User: A phenylalanine on a strand, with a methionine and a leucine nearby, marks this site on a reductase from Lactobacillaceae.

The target is: MLYKYKKDYEKIVMGFLSYLTDFKNIRNLKDEMKLYNQTDEYQIFLYRPEPDQDFVGIVGIQMTEQFVMLRYISLAPNYRDQQNEFNLLADLAHAFPNDEVLATPEYARLLSDFTRQNHG

The starting minibinder is: MSELVEIVIRLAKFLKSIFPNDVVSNLIDEIKDELEKEDSDGGLTPDEVEEIVKDFVDEYKKENPDDEEVKELLEKFLSIVKQLLEQYDNN

Co-folded model of the target and the binder:
């Protein structure tokens, strides 16, 4: 289940972002948080498998009315597997049913594998 | 204009905001103009659209062999266009 970022979740989101190489640098991390406050074009969501669980990850996107660009996924260590990534992607696709979900090159293979998993 | 070309043109506009580079942005505009021209009767296939985009990218790379930054951005652009075309073709 995906939950839109709110200020109350800032520390949680920063924690998950810090798992990503680019955001181990505190200046980059602070600049990223500003991005989510400036425009609806950049959005970040918190992820948990069930409503009664703690958040286990985040997904960052850039979007227009028709396209969702997957920028990054960060999951807690115990949730870093393909099934949890696919479950997150399924929730993302459900949240944007009228948009084409695309990925930056770093995530293109994951998105392709997800699409083939659902092709059946 | 065909639904396929309309979607690709909207994607190209979005990718201009992702790739903040004047050379890449100008090439994207040229590609949009060519797609609109070639799709006058609504007959372009996904493979033909991909070929048009690839031809523009390849021509730039041939004419500008030392511009590694722009060539890398153009390869990213082409990769994303291919993702869209693959999704369209599989529907």
């Amino acid at each position: 289940m995906l939950y839109k970022y709110k200020k109350d979740y800032e520390k949680i989101v920063m924690g998950f972002l810090s798992y990503l190489t680019d955001f181990k640098n505190i200046r980059n991390l602070k600049d990223e948080m500003k991005l989510y406050n400036q425009t609806d074009e950049y959005q970040i969501f918190l992820y948990r498998p069930e409503p009664d669980q703690d958040f286990v990850g985040i997904v960052g996107i850039q979007m227009t009315e028709q396209f969702v660009m997957l920028r990054y996924i960060s999951l807690a260590p115990n949730y870093r597997d393909q099934q949890n990534e696919f479950n997150l992607l399924a929730d993302l696709a459900h949240a944007f049913p009228n948009d084409e979900v695309l990925a930056t090159p770093e995530y293109a293979r994951l998105l392709s594998d997800f699409t083939r998993q659902n092709h059946g | 204009m065909s639904e396929l070309v309309e979607i690709v043109i909207r994607l190209a506009k979005f990718l201009k905001s992702i790739f903040p580079n004047d050379v890449v942005s100008n090439l994207i505009d040229e590609i949009k103009d060519e797609l609109e021209k070639e799709d006058s009767d609504g007959g372009l296939t996904p493979d033909e659209v991909e070929e048009i985009v690839k031809d523009f990218v390849d021509e730039y790379k041939k004419e500008n062999p030392d511009d590694e930054e722009v060539k890398e951005l153009l390869e990213k652009f082409l990769s994303i266009v291919k993702q869209l075309l693959e999704q369209y073709d599989n529907n």

How do they meet?

Expert: All structures here are predicted, and every outcome is computed from their interfaces rather than measured. That phenylalanine is the target's F67, and the binder's helix 1 lays I7, R10, L11 and F14 against it. Helix 4 runs along the target's stretch from E100 to P105.

User: What comes of changing the binder's R to Q at position 10, S to D at 17 and Q to R at 83?

Expert: On helix 1, R10 hydrogen-bonds to target Q66 and rests on F67, while S17 grazes target E41 and Q62. On helix 4, Q83 hydrogen-bonds to the backbone of target A103. The modelled interaction gets much weaker, with no reliable placement of the binder. Losing those hydrogen bonds may contribute, but the substitutions can't be judged separately.

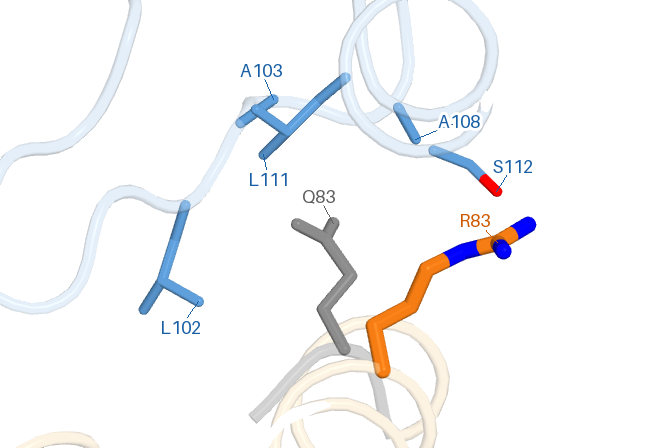
Q to R at binder position 83 is overlaid on the earlier pose, with the old side chain gray, the new one orange and target L102, A103, A108, L111 and S112 blue. Dashes in these pictures mark polar contacts in a single prediction; the text counts only contacts that most of the models share.

User: And F to I at position 14 with Q to L at 87?

Expert: F14 lies across target Q62, M63, T64, F67 and M69, and Q87, on helix 4, hydrogen-bonds to the backbone of target V101. This design's modelled interaction is far weaker, and its pose is uncertain. Isoleucine probably covers less than the ring, and leucine's side chain cannot hydrogen-bond.

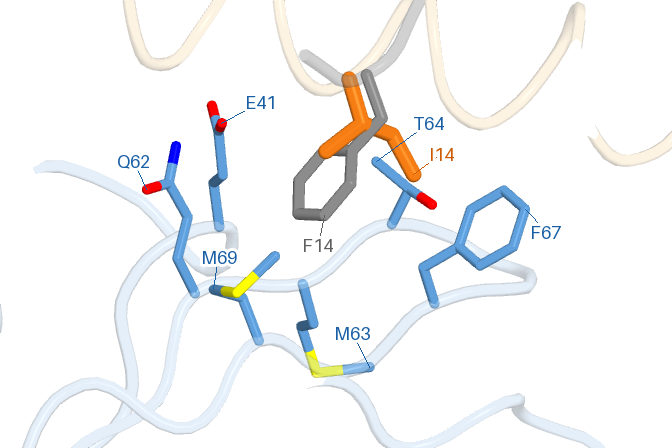
F to I at binder position 14 is overlaid on the earlier pose beside target Q62, T64, F67 and M69.

User: What about F to H at position 14 and E to Y at 86?

Expert: F14 covers that same patch, and E86, on helix 4, forms a salt bridge with target R116. The modelled interaction weakens sharply, leaving no trustworthy pose. Histidine may be too polar for the patch, though tyrosine also removes the bridging charge.

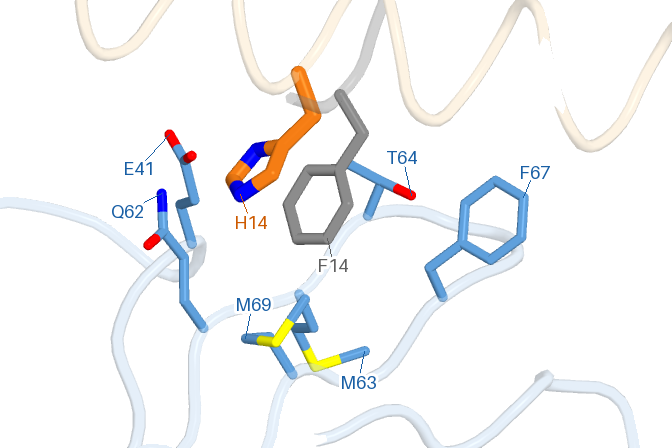
F to H at binder position 14 is overlaid on the earlier pose near target Q62, F67 and M69.

User: How about K to D at position 76 and N to R at 91?

Expert: K76, on helix 4, leans on target P105, while N91, in the binder's tail, has no lasting contact. The modelled interaction gets stronger, and this design becomes the current lead. D76 still meets target P105, and R91 gains a salt bridge with target E100. That charge pair is a plausible cause, although either substitution could contribute.

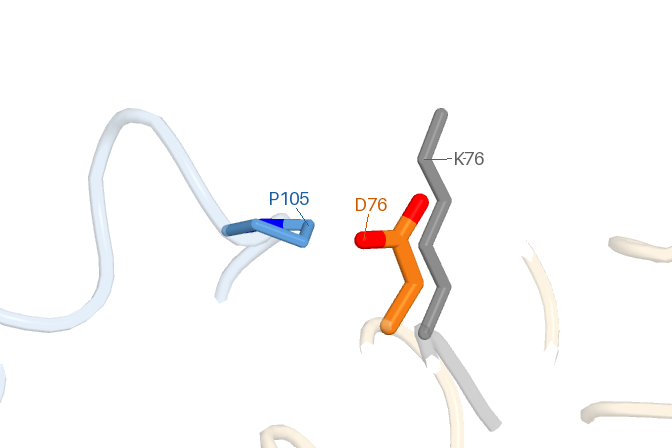
K to D at binder position 76 is shown beside target P105.

User: From that lead, what do I to S at position 18, L to H at 84 and Q to K at 87 do?

Expert: I18, on helix 1, touches target Q62 and M69. On helix 4, L84 rests on target E100 and Q87 bonds to the target's V101 backbone. A much weaker modelled interaction follows, without a dependable pose. Making both hydrophobic residues polar likely costs packing, and lysine may not reproduce glutamine's bond.

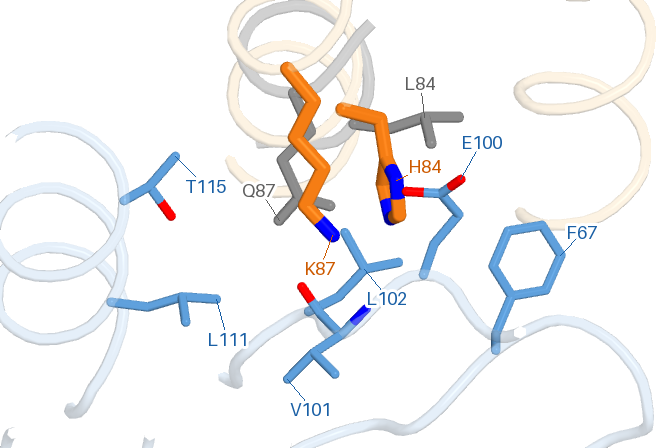
Q to K at binder position 87 and L to H at 84 are overlaid on the earlier pose near target E100, V101 and L102.

User: And F to L at position 14 with L to K at 15?

Expert: F14 sits on the patch around target F67, and its neighbour L15 just brushes target M69. The modelled interaction becomes far weaker, and the new contacts are uncertain. Leucine lacks the broad aromatic face, and lysine may bring a charge into nonpolar surroundings.

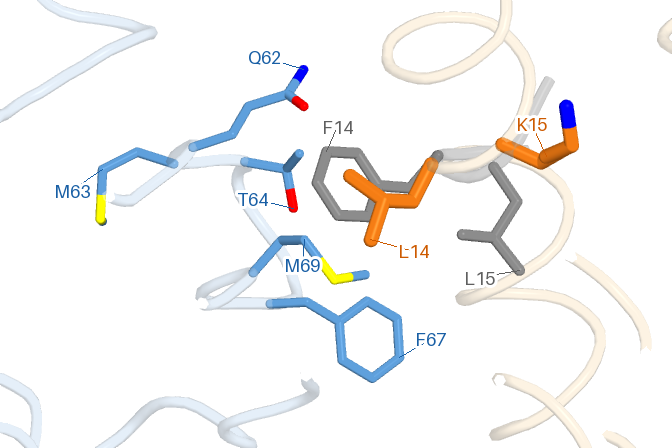
F to L at binder position 14 and L to K at 15 appear with target Q62, T64, F67 and M69.

User: What happens with I to L at position 80 and N to Q at 90?

Expert: Both lie on helix 4, I80 against target M69 and L102, and N90 against target H119. Conservative as the substitutions are, the modelled interaction gets much weaker. No clear pose emerges to explain it, though exact side-chain shape may matter.

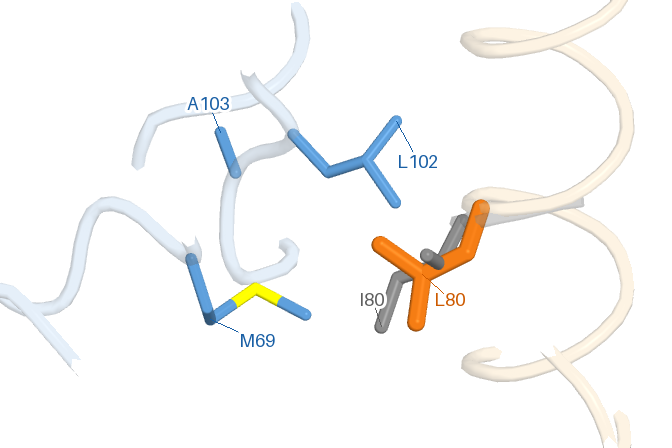
I to L at binder position 80 appears with target M69, L102 and A103.

User: What about F to R at position 14 and S to G at 79?

Expert: F14 spans target Q62, F67 and M69, while S79, on helix 4, skims target A108. The modelled interaction is far weaker, and the binder finds no convincing position. Arginine's charge probably suits the patch poorly, and glycine may loosen the helix.

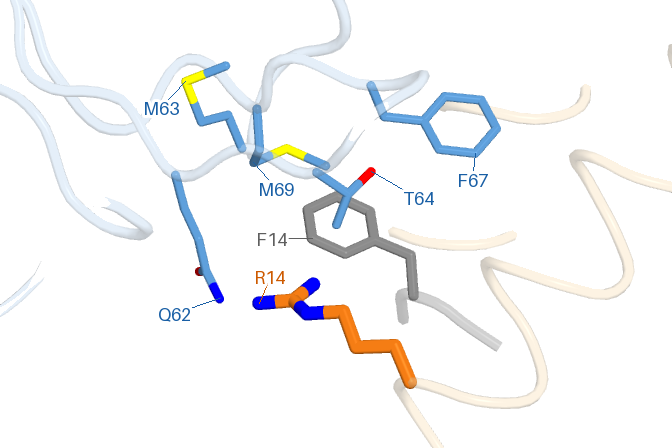
F to R at binder position 14 is overlaid on the earlier pose among target Q62, T64, F67 and M69.

User: And I to K at position 7, R to Y at 10 and S to N at 79?

Expert: I7 touches target F67, R10 meets target Q66 and F67, and S79 skims target A108. The modelled interaction gets much stronger, making this the current lead. K7 hydrogen-bonds to the backbone of target Q66 and forms a salt bridge with E100. Y10 spreads over target T64, E65, Q66 and F67, while N79 has no steady partner.

Elsewhere, binder F19 and I80 gain target P105, and binder Q83 gains target L111. Binder F14 loses target M63, and binder I18 and I80 lose target M69. The new charge pair and the ring lying along the target's loop probably help, but neither is tested alone.

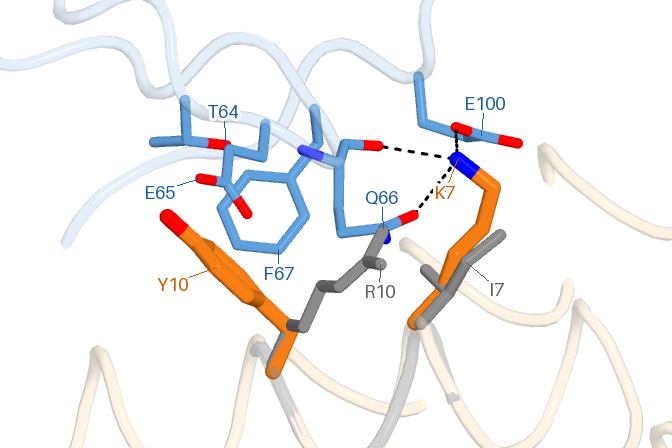
R to Y at binder position 10 and I to K at 7 appear with target T64, E65, Q66, F67 and E100, the old binder overlaid on the new pose.

User: How about K to F at position 7, L to V at 11 and E to N at 86?

Expert: K7 holds target Q66 and E100, L11 nestles against target F67 and L102, and E86 now rests on target T115. The modelled interaction weakens greatly, with no settled pose. Phenylalanine cannot keep lysine's polar bonds, and valine may be too short to fill leucine's place.

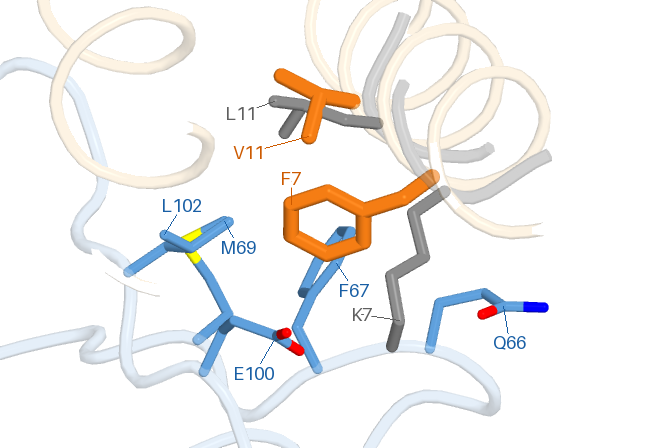
K to F at binder position 7 and L to V at 11 are overlaid on the earlier pose near target Q66, F67, E100 and L102.

User: What do S to K at position 17 and K to I at 32 do?

Expert: Neither S17, on helix 1, nor K32, on helix 2, touches the target consistently in the current lead. The modelled interaction gets stronger, so both substitutions carry forward. K17 and I32 also lack steady target partners, so the contacts don't explain the gain.

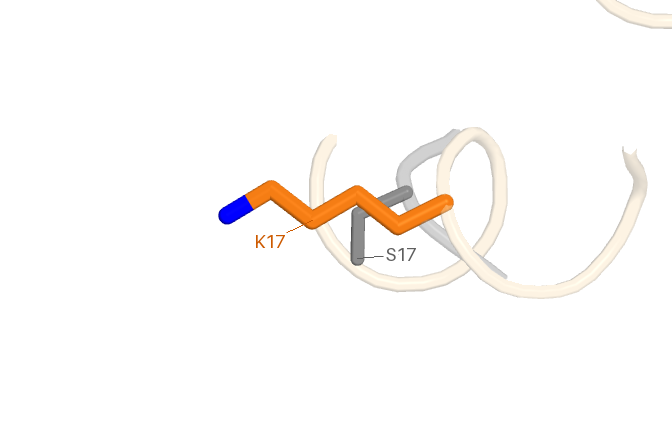
S to K at binder position 17 is shown with no target residue near enough to draw.

User: And Y to D at position 10, I to R at 80 and Q to F at 87?

Expert: Y10 covers target T64 through F67, I80 now lies on target P105 and A108, and Q87 meets target E100 and the V101 backbone. The result is a far weaker modelled interaction with an unresolved pose. Charges replace two packing side chains and a hydrogen-bonding amide disappears, any of which could be responsible.

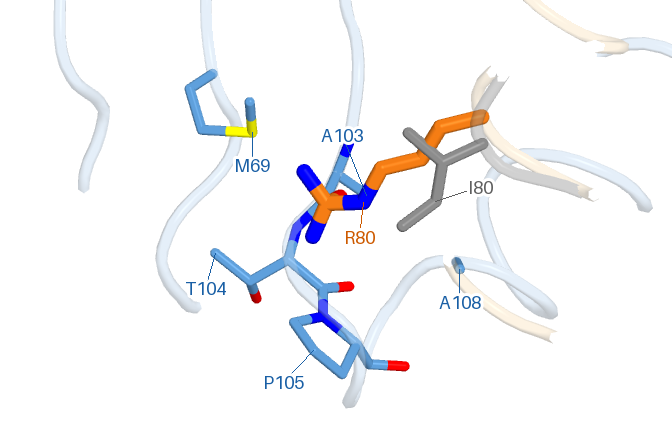
I to R at binder position 80 appears with target M69, A103, P105 and A108.

User: What about E to P at position 68 and Q to I at 87?

Expert: Binder E68, on helix 4, has no regular target contact, while Q87 touches target E100 and bonds to V101. The modelled interaction gets much weaker. P68 still has no steady partner, and I87 keeps target E100 but loses the backbone bond. Binder Y10 gains a hydrogen bond to the backbone of target E65. However, K7 stops packing against target Q66, I80 leaves target A108, and Q83 loses a hydrogen bond to target T115. The missing bond at 87 is a likely cause, though proline may also disturb the helix.

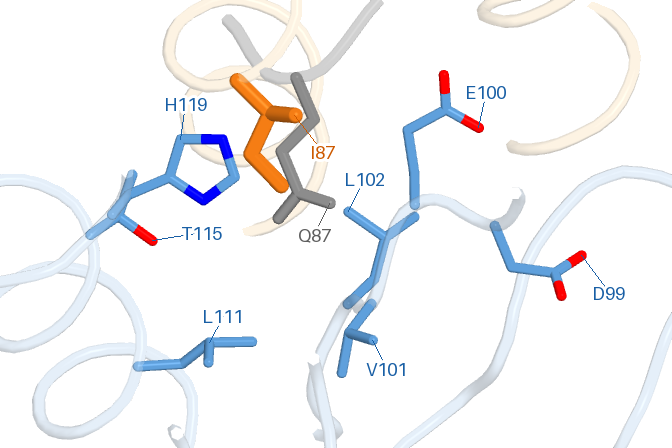
Q to I at binder position 87 appears with target E100, V101, L102 and T115.

User: How do L to S at position 11, F to I at 14 and Q to D at 87 fare?

Expert: L11 contacts target F67 and L102, F14 covers target Q62, T64, F67 and M69, and Q87 meets target E100 and V101. Here the modelled interaction is far weaker, and no pose is reliable. Smaller side chains probably thin the hydrophobic packing, and target E100 may repel the aspartate.

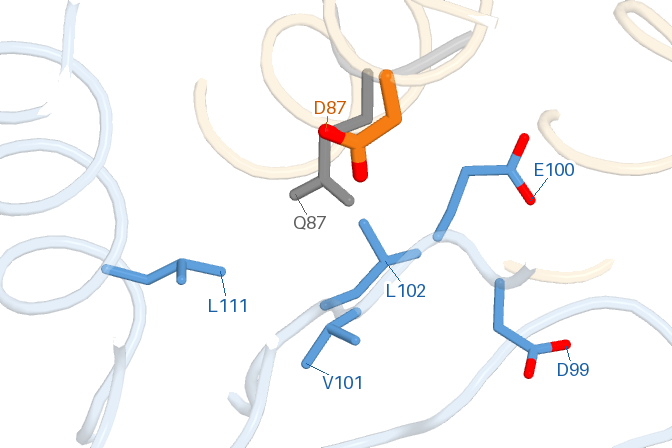
Q to D at binder position 87 is overlaid on the earlier pose near target D99, E100 and V101.

User: And L to Y at position 11, D to E at 76 and Q to Y at 87?

Expert: L11 fits against target F67 and L102, D76 touches target P105, and Q87 bonds to target V101. The modelled interaction weakens markedly, leaving the binder's placement in doubt. Tyrosine may be too bulky at 11 and unable to match glutamine's bonding geometry at 87.

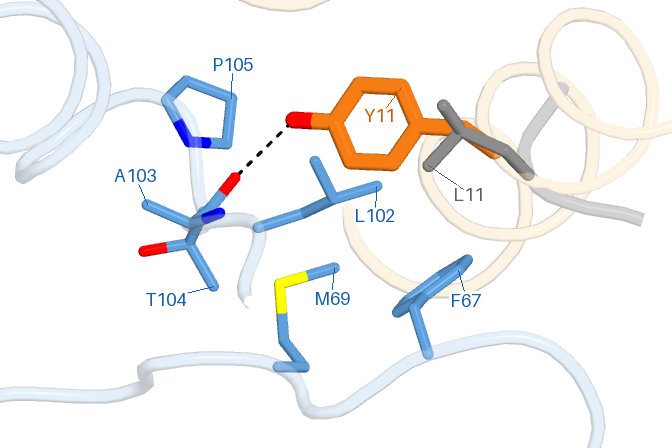
L to Y at binder position 11 appears with target F67, M69 and L102.

User: What comes of I to L at position 18 and E to K at 86?

Expert: I18 now rests on target P105, and E86 only grazes target T115. The modelled interaction is essentially unchanged, so the current lead stays. L18 lightly brushes target T104 and P105, while K86 settles against T115. The small changes may offset each other, and an acid at 86 seems dispensable in this lead.

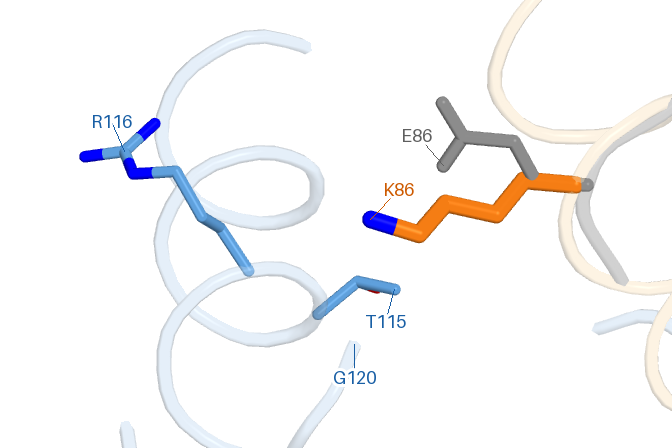
E to K at binder position 86 appears with target T115, R116 and G120.

User: Which design is best overall?

Expert: It is the current lead, whose modelled interaction is far stronger than the starting design's, with a confidently predicted interface. It carries I to K at position 7, R to Y at 10, S to K at 17, K to I at 32, K to D at 76, S to N at 79 and N to R at 91.

Its sequence is: MSELVEKVIYLAKFLKKIFPNDVVSNLIDEIIDELEKEDSDGGLTPDEVEEIVKDFVDEYKKENPDDEEVKELLEDFLNIVKQLLEQYDNR

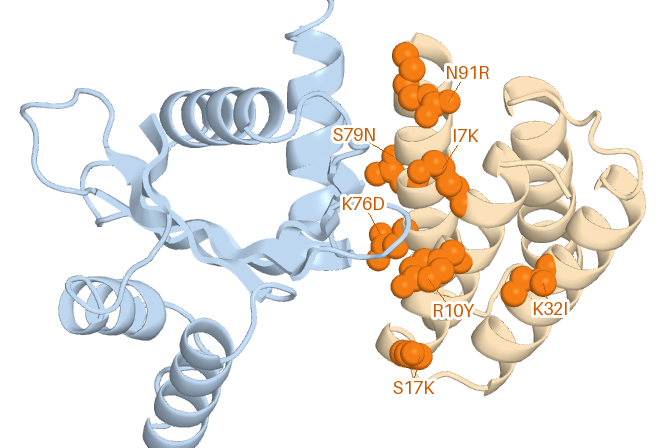
The final complex shows the target pale blue and the binder pale orange, with side chains that differ from the start as orange spheres.

User: So what does this target want from a binder?

Expert: The predictions favor hydrophobic cover around target F67, M69 and L102, supplied by leucine at binder position 11 and phenylalanine at 14, with tyrosine at 10 along the adjoining target loop. Nonpolar binder residues I18, F19 and I80 gather on target P105, and binder L84 meets target E100 and L102.

They also favor positive side chains at 7 and 91 to pair with target E100, and glutamine at 87 to hydrogen-bond to the target's V101 backbone. Binder Q83 adds contact with target L111 and a hydrogen bond to T115.

Because the substitutions come in groups, each preference is an inference. Still, the predictions argue against replacing binder F14 or Q87, resizing L11, reshaping or charging I80, and putting glycine or proline in helix 4.